A binder to this site on an acyl-homoserine-lactone synthase from Azospirillaceae faces a mixed chemical problem: aromatic and aliphatic side chains lie among acids, bases and exposed backbone. Covering the greasy parts can bury polar groups, which then need new partners in place of water.

Target sequence: MSSLRVVNFSGPDSPELLAQAWRLRHRVFREGLGWDVASVDLLEFDGFDRKAWHCAALQGGRMVGYWRALPTTEPYLLERDFPMLLGDRPAPHAPDVWEISRFVICPDVANRRDVGKVLVQAIGAFGVARAANRLIAVVEPAFGRFVRLCGLPVTEETTPIHVGQGHKGDIHAVIIALDVPAYATSPSSRTTAGADPRAA

Starting nanobody: QVKLQQSGGGLVQPGGSLRLSCAASESISSINRAGWYRQAPGNQRELVATITSGGITEYADSVKGRFTISRDNAKNTVYLQMNNLEPGDTAVYYCNLVKYLGFGSRIDYWGQGTQVTVSS

In silico complex, binder last:
Amino acid sequence: MSSLRVVNFSGPDSPELLAQAWRLRHRVFREGLGWDVASVDLLEFDGFDRKAWHCAALQGGRMVGYWRALPTTEPYLLERDFPMLLGDRPAPHAPDVWEISRFVICPDVANRRDVGKVLVQAIGAFGVARAANRLIAVVEPAFGRFVRLCGLPVTEETTPIHVGQGHKGDIHAVIIALDVPAYATSPSSRTTAGADPRAA
Amino acid sequence: QVKLQQSGGGLVQPGGSLRLSCAASESISSINRAGWYRQAPGNQRELVATITSGGITEYADSVKGRFTISRDNAKNTVYLQMNNLEPGDTAVYYCNLVKYLGFGSRIDYWGQGTQVTVSS
Repeated sequence: MSSLRVVNFSGPDSPELLAQAWRLRHRVFREGLGWDVASVDLLEFDGFDRKAWHCAALQGGRMVGYWRALPTTEPYLLERDFPMLLGDRPAPHAPDVWEISRFVICPDVANRRDVGKVLVQAIGAFGVARAANRLIAVVEPAFGRFVRLCGLPVTEETTPIHVGQGHKGDIHAVIIALDVPAYATSPSSRTTAGADPRAA
Repeated sequence: QVKLQQSGGGLVQPGGSLRLSCAASESISSINRAGWYRQAPGNQRELVATITSGGITEYADSVKGRFTISRDNAKNTVYLQMNNLEPGDTAVYYCNLVKYLGFGSRIDYWGQGTQVTVSS
């Protein structure tokens, strides 16, 4: 019954953790067309990883979940890969706006819901710790609902837009966003921080 | 929507070479994996080669040492260089690009197919 430990890291400071993250991303994202699973050294990474901050959930030293945060002062996923979601709006470019991507959970972990909840809460904590104004992400609507169920009050900034086909059919995406200042003052942001300070 | 346009196939003698191209309508810098598949008449579509966004390649055993997958992000194009072709390489070749959303979703884009015929 190993407890979950959340770690935040940069690639240069923690190259072994980054390699574990790339292996986990590959494992999670290779699903679908019945392709080989034999390679133990396959990695999934991209050009955004160099400027990212990374967050992982560890269980007994094993990485069981992960996400990354991209600064919008550098190229990021929404503006480069999913600009159709912006319509006529410009992509955000500000030091207090971050994009979350590559949220993954190890497929064979028994406590998947706990891992997911811990990681979503860590996204909120990241935003607060960075004094962010907004966190954004490109997701299917079902993941937006999951994030809200985990206690992070994101809103959809678009209607669902068709972006392609997955193995189960059509894929639609939305932009979700967290208003970090509003979250930072909410009961949800404080439930993991400890005892009620009013007891004095 | 990413659209893919393939080119470069044709008829070639055994031992010959061909280069297949797959041009994307949008930037491929976001593409997490590109691949080439082939399908001969009466067979299932099978993997030939893949390349990840980080440049990691993988090949079917039957083509190792003869085929090379590459990508040129500036031209939004994925290539398959096929050398020392054998009659068993005869098939329709399809390119595949994969994008990931942030939270577990995979999007597949397929090219229209390019015939490669190797005959003496």

Every structure and binding effect described here is predicted by computation, not measured. Numbering is sequential along each chain, without an antibody scheme. Target residues are labelled as such; all others belong to the nanobody, whose starting sequence is the initial running best.

## Variant 1: positions 33 and 107

The replacements are Arg33Leu in CDR1 and Ile107Lys in CDR3. Arg33 rests against target Trp35, and Ile107 against target Phe82, Val163, Gly164 and Ile171. This variant is expected to be a much weaker binder and is dropped. No reliable pose emerges. Burying a charge in that hydrophobic patch is a plausible cause, although Leu33 may contribute.

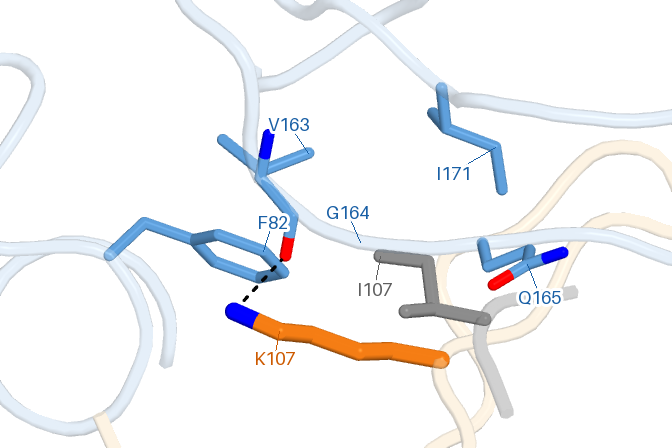
Ile107Lys near target Phe82, Val163 and Ile171, with the old side chain gray, the new one orange and target residues blue. Here and below, any dashes link polar atoms that lie close in one sampled model; the description keeps to bonds found in a majority of the models.

## Variant 2: positions 56 and 105

Ile56Val in CDR2 accompanies Ser105His in CDR3. Ile56 grazes target Leu42, Leu43 and Phe45, while Ser105 hydrogen-bonds to target Glu140. Predicted binding is weaker, so the starting design stays. The pose is too uncertain to read, though histidine may fit poorly where a small hydroxyl sat.

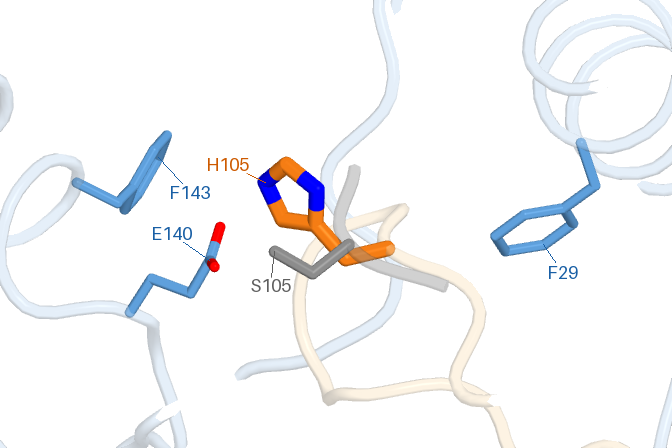
Ser105His near target Glu140 and Phe143.

## Variant 3: positions 32, 103 and 108

Here Asn32Asp joins Phe103Asn and Asp108His. Asn32 hydrogen-bonds to target Glu44 and Arg102; Phe103 lies against target Phe103, Val139, Phe143 and Val147; Asp108 pairs backbone to backbone with target Gln165. The combination is expected to enhance affinity greatly and becomes the running best.

Asp32 forms a salt bridge with target Arg102, despite nearby target Asp46. Asn103 still touches target Val139 and Phe143 and adds a hydrogen bond to the backbone of target Glu140, while His108 keeps the backbone pairing. Elsewhere, Glu58 gains a hydrogen bond to target His26. Better polar pairing probably helps, but no single replacement can be credited.

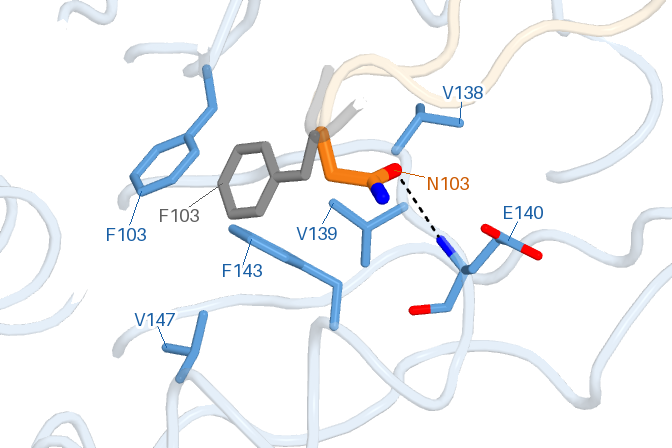
Phe103Asn among target Val139, Glu140 and Phe143.

## Variant 4: positions 30 and 100

Ser30Asn is paired with Tyr100Trp. Ser30 now only skims target Arg80 and Asp81, and Tyr100 leans on target Phe29 and Arg102. Both are predicted to be tolerated, without gain, and neither is kept. Asn30 remains peripheral, while Trp100 additionally reaches target Arg25 and Val104. Apparently either aromatic ring serves.

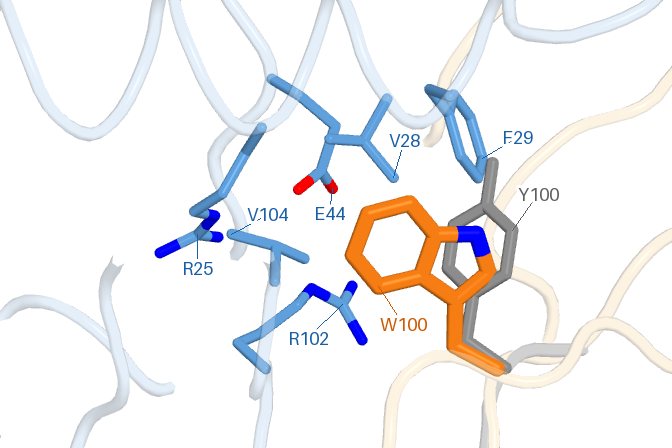
Tyr100Trp beside target Arg25, Phe29, Arg102 and Val104.

## Variant 5: positions 56, 58 and 105

This variant combines Ile56Gly, Glu58Asp and Ser105Leu. Ile56 contacts target Leu42 and Phe45. Glu58 forms a salt bridge with target Arg30, hydrogen-bonds to target His26 and Ser39, and touches target Trp35 and Leu42. Ser105 bonds to target Glu140. The set badly underperforms in silico and is discarded.

Gly56 has no stable contact, Asp58 loses target Arg30 and His26, and Leu105 touches target Glu140 and Ile171 without hydrogen bonding. A shorter acid and a missing hydroxyl plausibly leave polar partners unsatisfied.

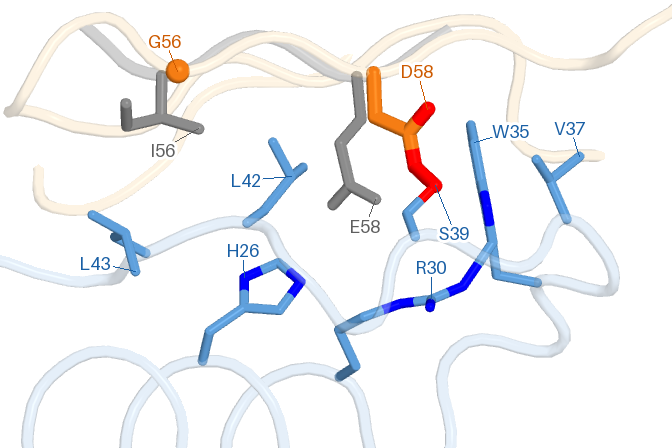
Glu58Asp and Ile56Gly near target His26, Arg30, Trp35 and Leu42.

## Variant 6: positions 33, 103 and 108

Arg33Leu returns alongside Asn103Tyr and His108Leu. Arg33 now touches target Leu33, Asn103 bonds to the backbone of target Glu140, and His108 to that of target Gln165. These replacements are expected to reduce affinity and are not kept.

Leu33 meets target Arg30, and Leu108 preserves the backbone pairing. Tyr103 trades its predecessor's bond for one with the backbone of target Phe103, while Leu101 loses target Glu140 and Ala173. The ring may displace the loop.

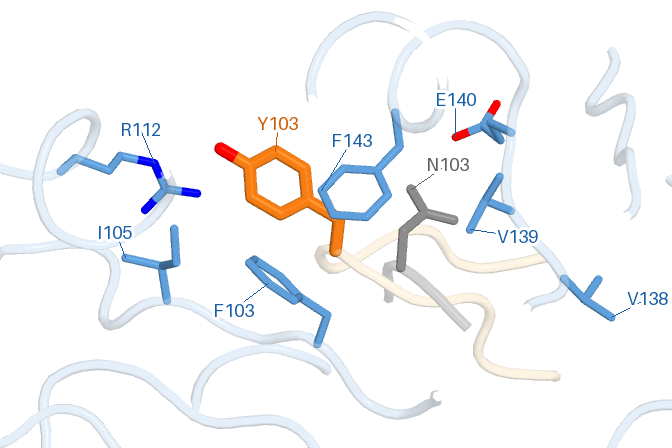
Asn103Tyr near target Phe103, Ile105, Glu140 and Phe143.

## Variant 7: positions 32, 59 and 109

Next come Asp32Glu, Tyr59Val and Tyr109Trp. Asp32 pairs with target Arg102, Tyr59 brushes target Trp35, and Tyr109 hydrogen-bonds to the backbone of target Val163. Predicted binding is weaker, and the running best stands. Glu32 retains the salt bridge but approaches target Asp81, Val59 stays marginal, and Trp109 loses the hydrogen bond. Repulsion or the missing hydroxyl could be responsible.

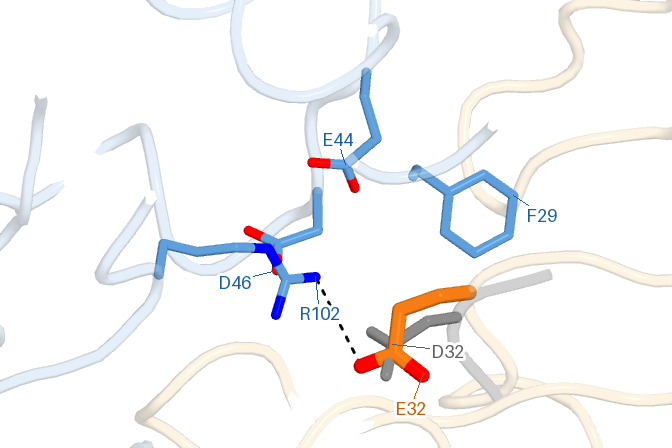
Asp32Glu among target Glu44, Asp46 and Arg102.

## Variant 8: positions 58, 102 and 108

Glu58Val, Gly102Met and His108Thr arrive together. Glu58 engages target Arg30 and His26. Gly102 makes backbone hydrogen bonds with target Arg102, Phe103 and Val138, as His108 does with target Gln165. The trio is predicted to be severely damaging and is dropped. No dependable pose is found. Methionine may crowd the close backbone approach that glycine permits, and valine cannot form a salt bridge.

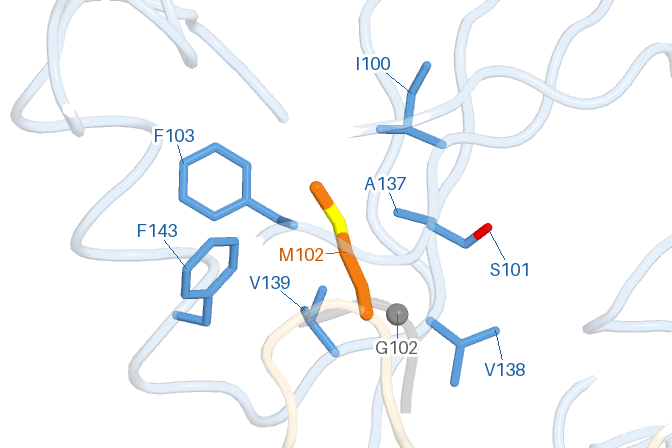
Gly102Met near target Ser101, Phe103 and Val138.

## Variant 9: positions 30 and 101

Ser30Gly comes with Leu101Thr. Ser30 lies at the edge of target Arg80 and Asp81; Leu101 nestles against target Phe82, Val139, Glu140 and Ala173. Predicted binding is essentially unchanged, so the running best remains. Gly30 stays peripheral, and Thr101 only grazes target Leu77, Phe82 and Val138. The contacts do not explain why losing this packing costs so little.

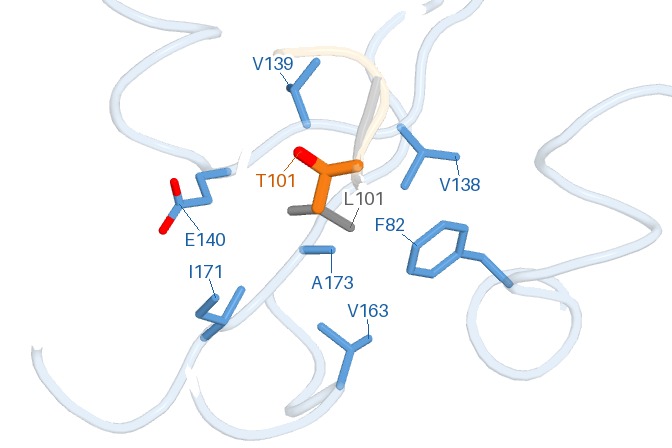
Leu101Thr near target Phe82, Val139 and Ala173.

## Variant 10: positions 30 and 52

The pair is Ser30Ile and Thr52Asn. Ser30 hardly reaches target Arg80 and Asp81, and Thr52 in CDR2 has no persistent partner. The variant outperforms the running best in silico and takes its place. Ile30 settles against target Arg80, and Asn52 hydrogen-bonds to the backbone of target Leu43. Either new contact could account for the gain.

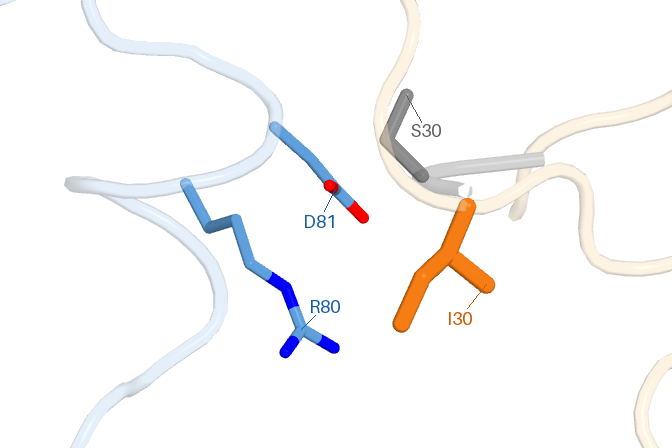
Ser30Ile beside target Arg80 and Asp81.

## Variant 11: positions 50 and 58

Thr50Val accompanies Glu58Arg. Thr50 lightly touches target Trp35, while Glu58 pairs with target Arg30 and His26. The result is expected to be a weaker binder and is set aside. Val50 has no lasting contact, and Arg58 lies against target Trp35 and Val40 without the former polar links. Charge reversal near target Arg30 is the likelier cause.

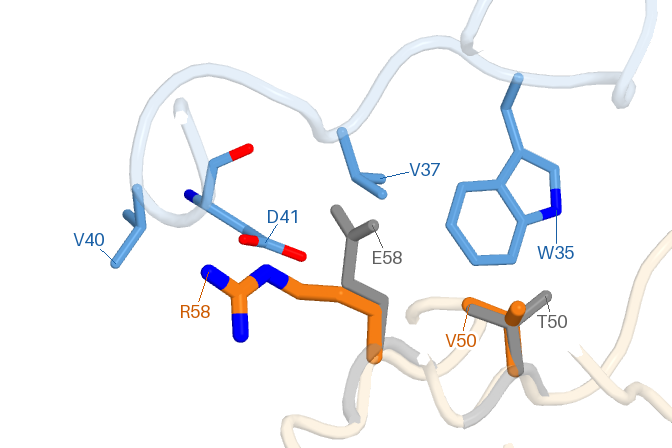
Glu58Arg and Thr50Val near target Trp35 and Val40, with the old binder superposed on the new pose.

## Variant 12: positions 30, 58 and 102

Ile30Phe, Glu58His and Gly102Leu are combined. Ile30 touches target Arg80, Glu58 bridges to target Arg30, and Gly102 bonds to the backbone of target Arg102, Phe103 and Val138. Predicted binding is far weaker, and none is kept.

Phe30 contacts target Arg80 and Asp81, and His58 loses the salt bridge. Leu102 gains packing, including against target Ile100 and Phe143, but keeps its backbone bond only to target Phe103. Added bulk seemingly cannot repay the lost polar bonds.

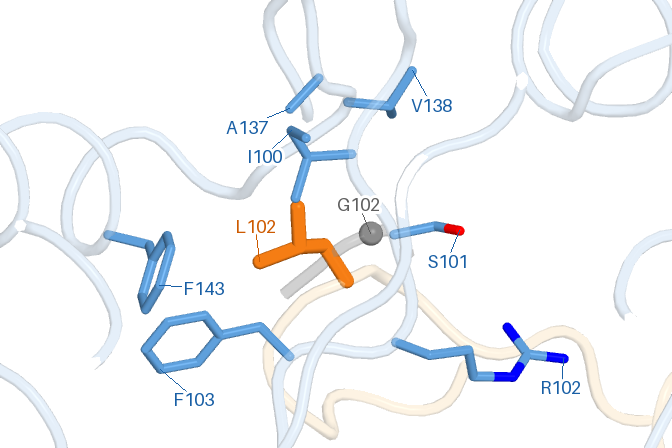
Gly102Leu among target Ile100, Arg102, Phe103 and Val138.

## Variant 13: positions 56 and 106

Ile56Gly reappears with Arg106Asn. Ile56 rests on target Leu42; Arg106 touches target Phe29 and hydrogen-bonds to the backbone of target Val28. The pair is predicted to be advantageous and is carried forward.

Gly56 scarcely meets target Leu42, Asn106 bonds to the backbone of target Gly32, and Glu58 gains a backbone partner in target Val40. Glycine may let CDR2 settle differently. Its presence here suggests that variant 5 suffered mainly from its other replacements.

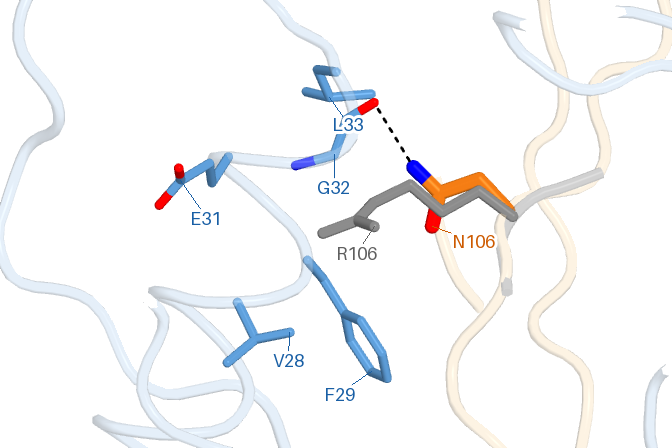
Arg106Asn near target Val28, Phe29 and Gly32.

## Variant 14: positions 54 and 57

Gly54Tyr and Thr57Phe both lie in CDR2. Gly54 pairs backbone to backbone with target Phe45, and Thr57 skims target Leu42. They are expected to reduce affinity sharply and are discarded. Tyr54 touches target Phe45 without the backbone bond, Phe57 finds no stable partner, and Ser53 loses its bonds to target Glu44 and Phe45. A side chain at 54 probably pushes the loop away.

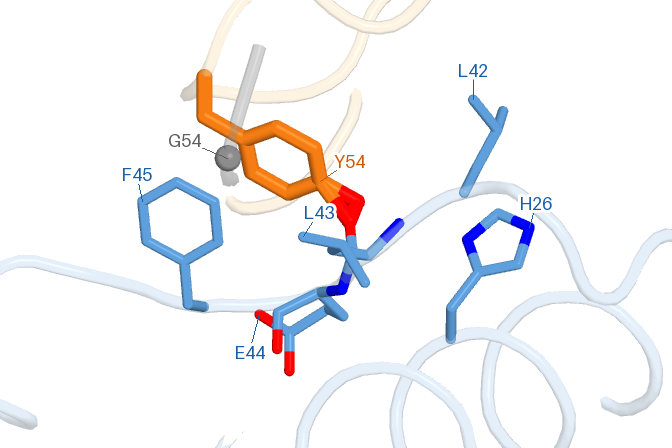
Gly54Tyr near target Glu44 and Phe45.

## Variant 15: positions 33 and 53

Arg33Pro joins Ser53Asn. Arg33 contacts target Leu33, while Ser53 hydrogen-bonds to target Glu44 and the backbone of target Phe45. This variant underperforms heavily in silico, leaving the running best intact.

Pro33 touches target Phe29, and Asn53 keeps the bond to target Phe45 but loses target Glu44. The Asp32 salt bridge and Gly54 backbone bond also vanish, suggesting that both loops are disturbed.

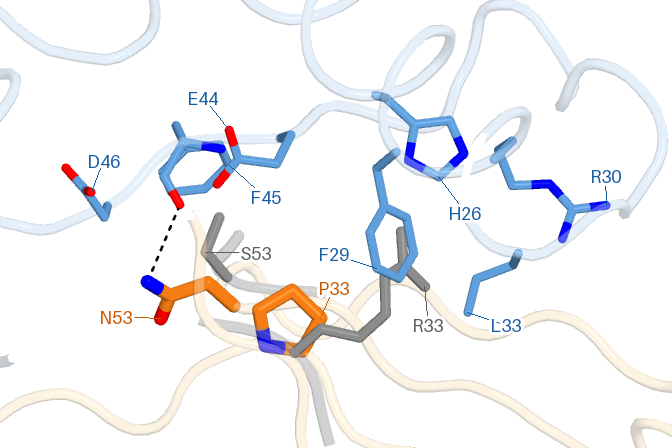
Ser53Asn and Arg33Pro near target Phe29, Leu33, Glu44 and Phe45.

## Variant 16: positions 54, 57 and 104

The replacements are Gly54Arg, Thr57Asp and Gly104Arg. Gly54 bonds to the backbone of target Phe45, Thr57 brushes target Leu42, and Gly104 grazes target Phe29 and Phe103. Predicted binding is much weaker, so all are dropped.

Arg54, like tyrosine, touches target Phe45 without the backbone bond, and Asp57 makes no sustained contact. Arg104 reaches target Val28 and Pro107 but approaches positively charged target Arg112. Crowding and repulsion may both contribute.

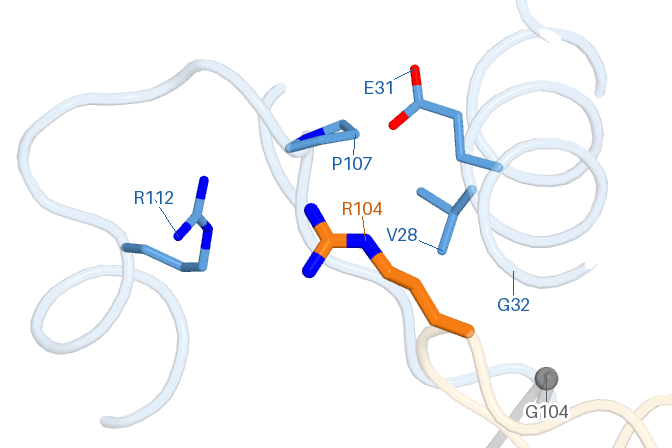
Gly104Arg near target Val28, Pro107 and Arg112, with the old binder superposed on the new pose.

## Variant 17: positions 31 and 50

Ile31Val is paired with Thr50Phe. Ile31 has no regular partner, and Thr50 just reaches target Trp35. The variant is expected to be a weaker binder and is not kept.

Val31 grazes target Arg80, and Phe50 fits against target His26, Arg30, Leu33 and Trp35. However, Glu58 and Asn106 lose their bonds to the target backbone, so the ring may gain contact at their expense.

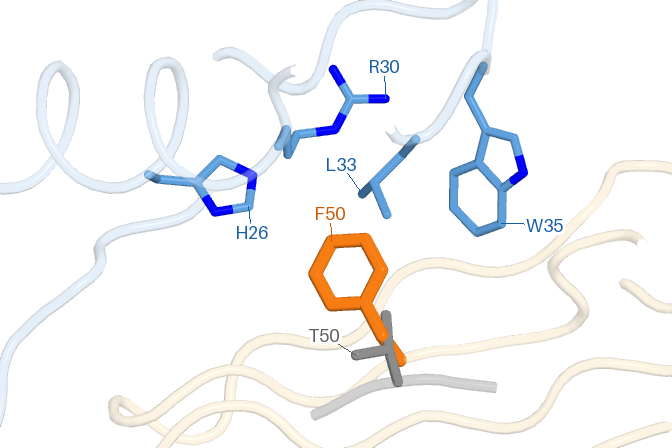
Thr50Phe among target His26, Arg30, Leu33 and Trp35.

## What the predictions favor

The overall best is variant 13, carrying Ser30Ile, Asn32Asp, Thr52Asn, Ile56Gly, Phe103Asn, Arg106Asn and Asp108His. Its interface is confidently modelled, and its predicted binding is far stronger than the starting design's.

Final nanobody: QVKLQQSGGGLVQPGGSLRLSCAASESISIIDRAGWYRQAPGNQRELVATINSGGGTEYADSVKGRFTISRDNAKNTVYLQMNNLEPGDTAVYYCNLVKYLGNGSNIHYWGQGTQVTVSS

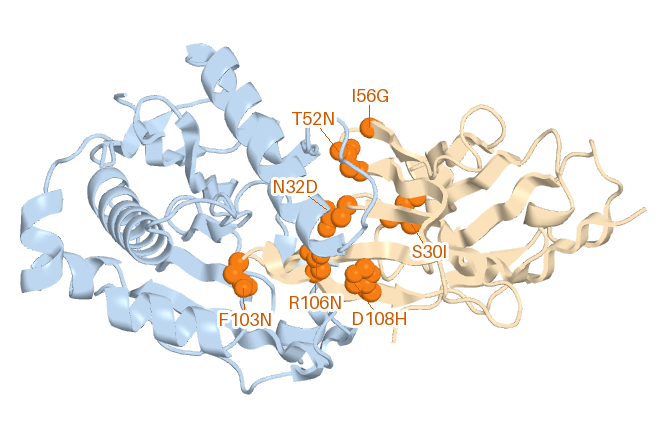
The final complex, with the target pale blue, the binder pale orange and side chains that differ from the start as orange spheres.

The predictions favor acids placed against target arginines: Asp32 for target Arg80 and Arg102, and the longer Glu58 for target Arg30. They favor glycine at 54 and 102, where backbones meet, and compact polar side chains at 52, 53, 103, 105 and 106 to bond with target backbone or glutamates. The modelled interface also uses an aromatic ring at 100, hydrophobic Ile107, backbone pairing at 108 and a hydrogen bond from Tyr109. Positions 30 and 101 appear more forgiving.

Since replacements came in groups, these preferences remain inferences. The predictions argue against side chains at 54 or 102, losing glutamate at 58, proline at 33, positive charge at 104 or 107, and bulk that gains packing by sacrificing hydrogen bonds.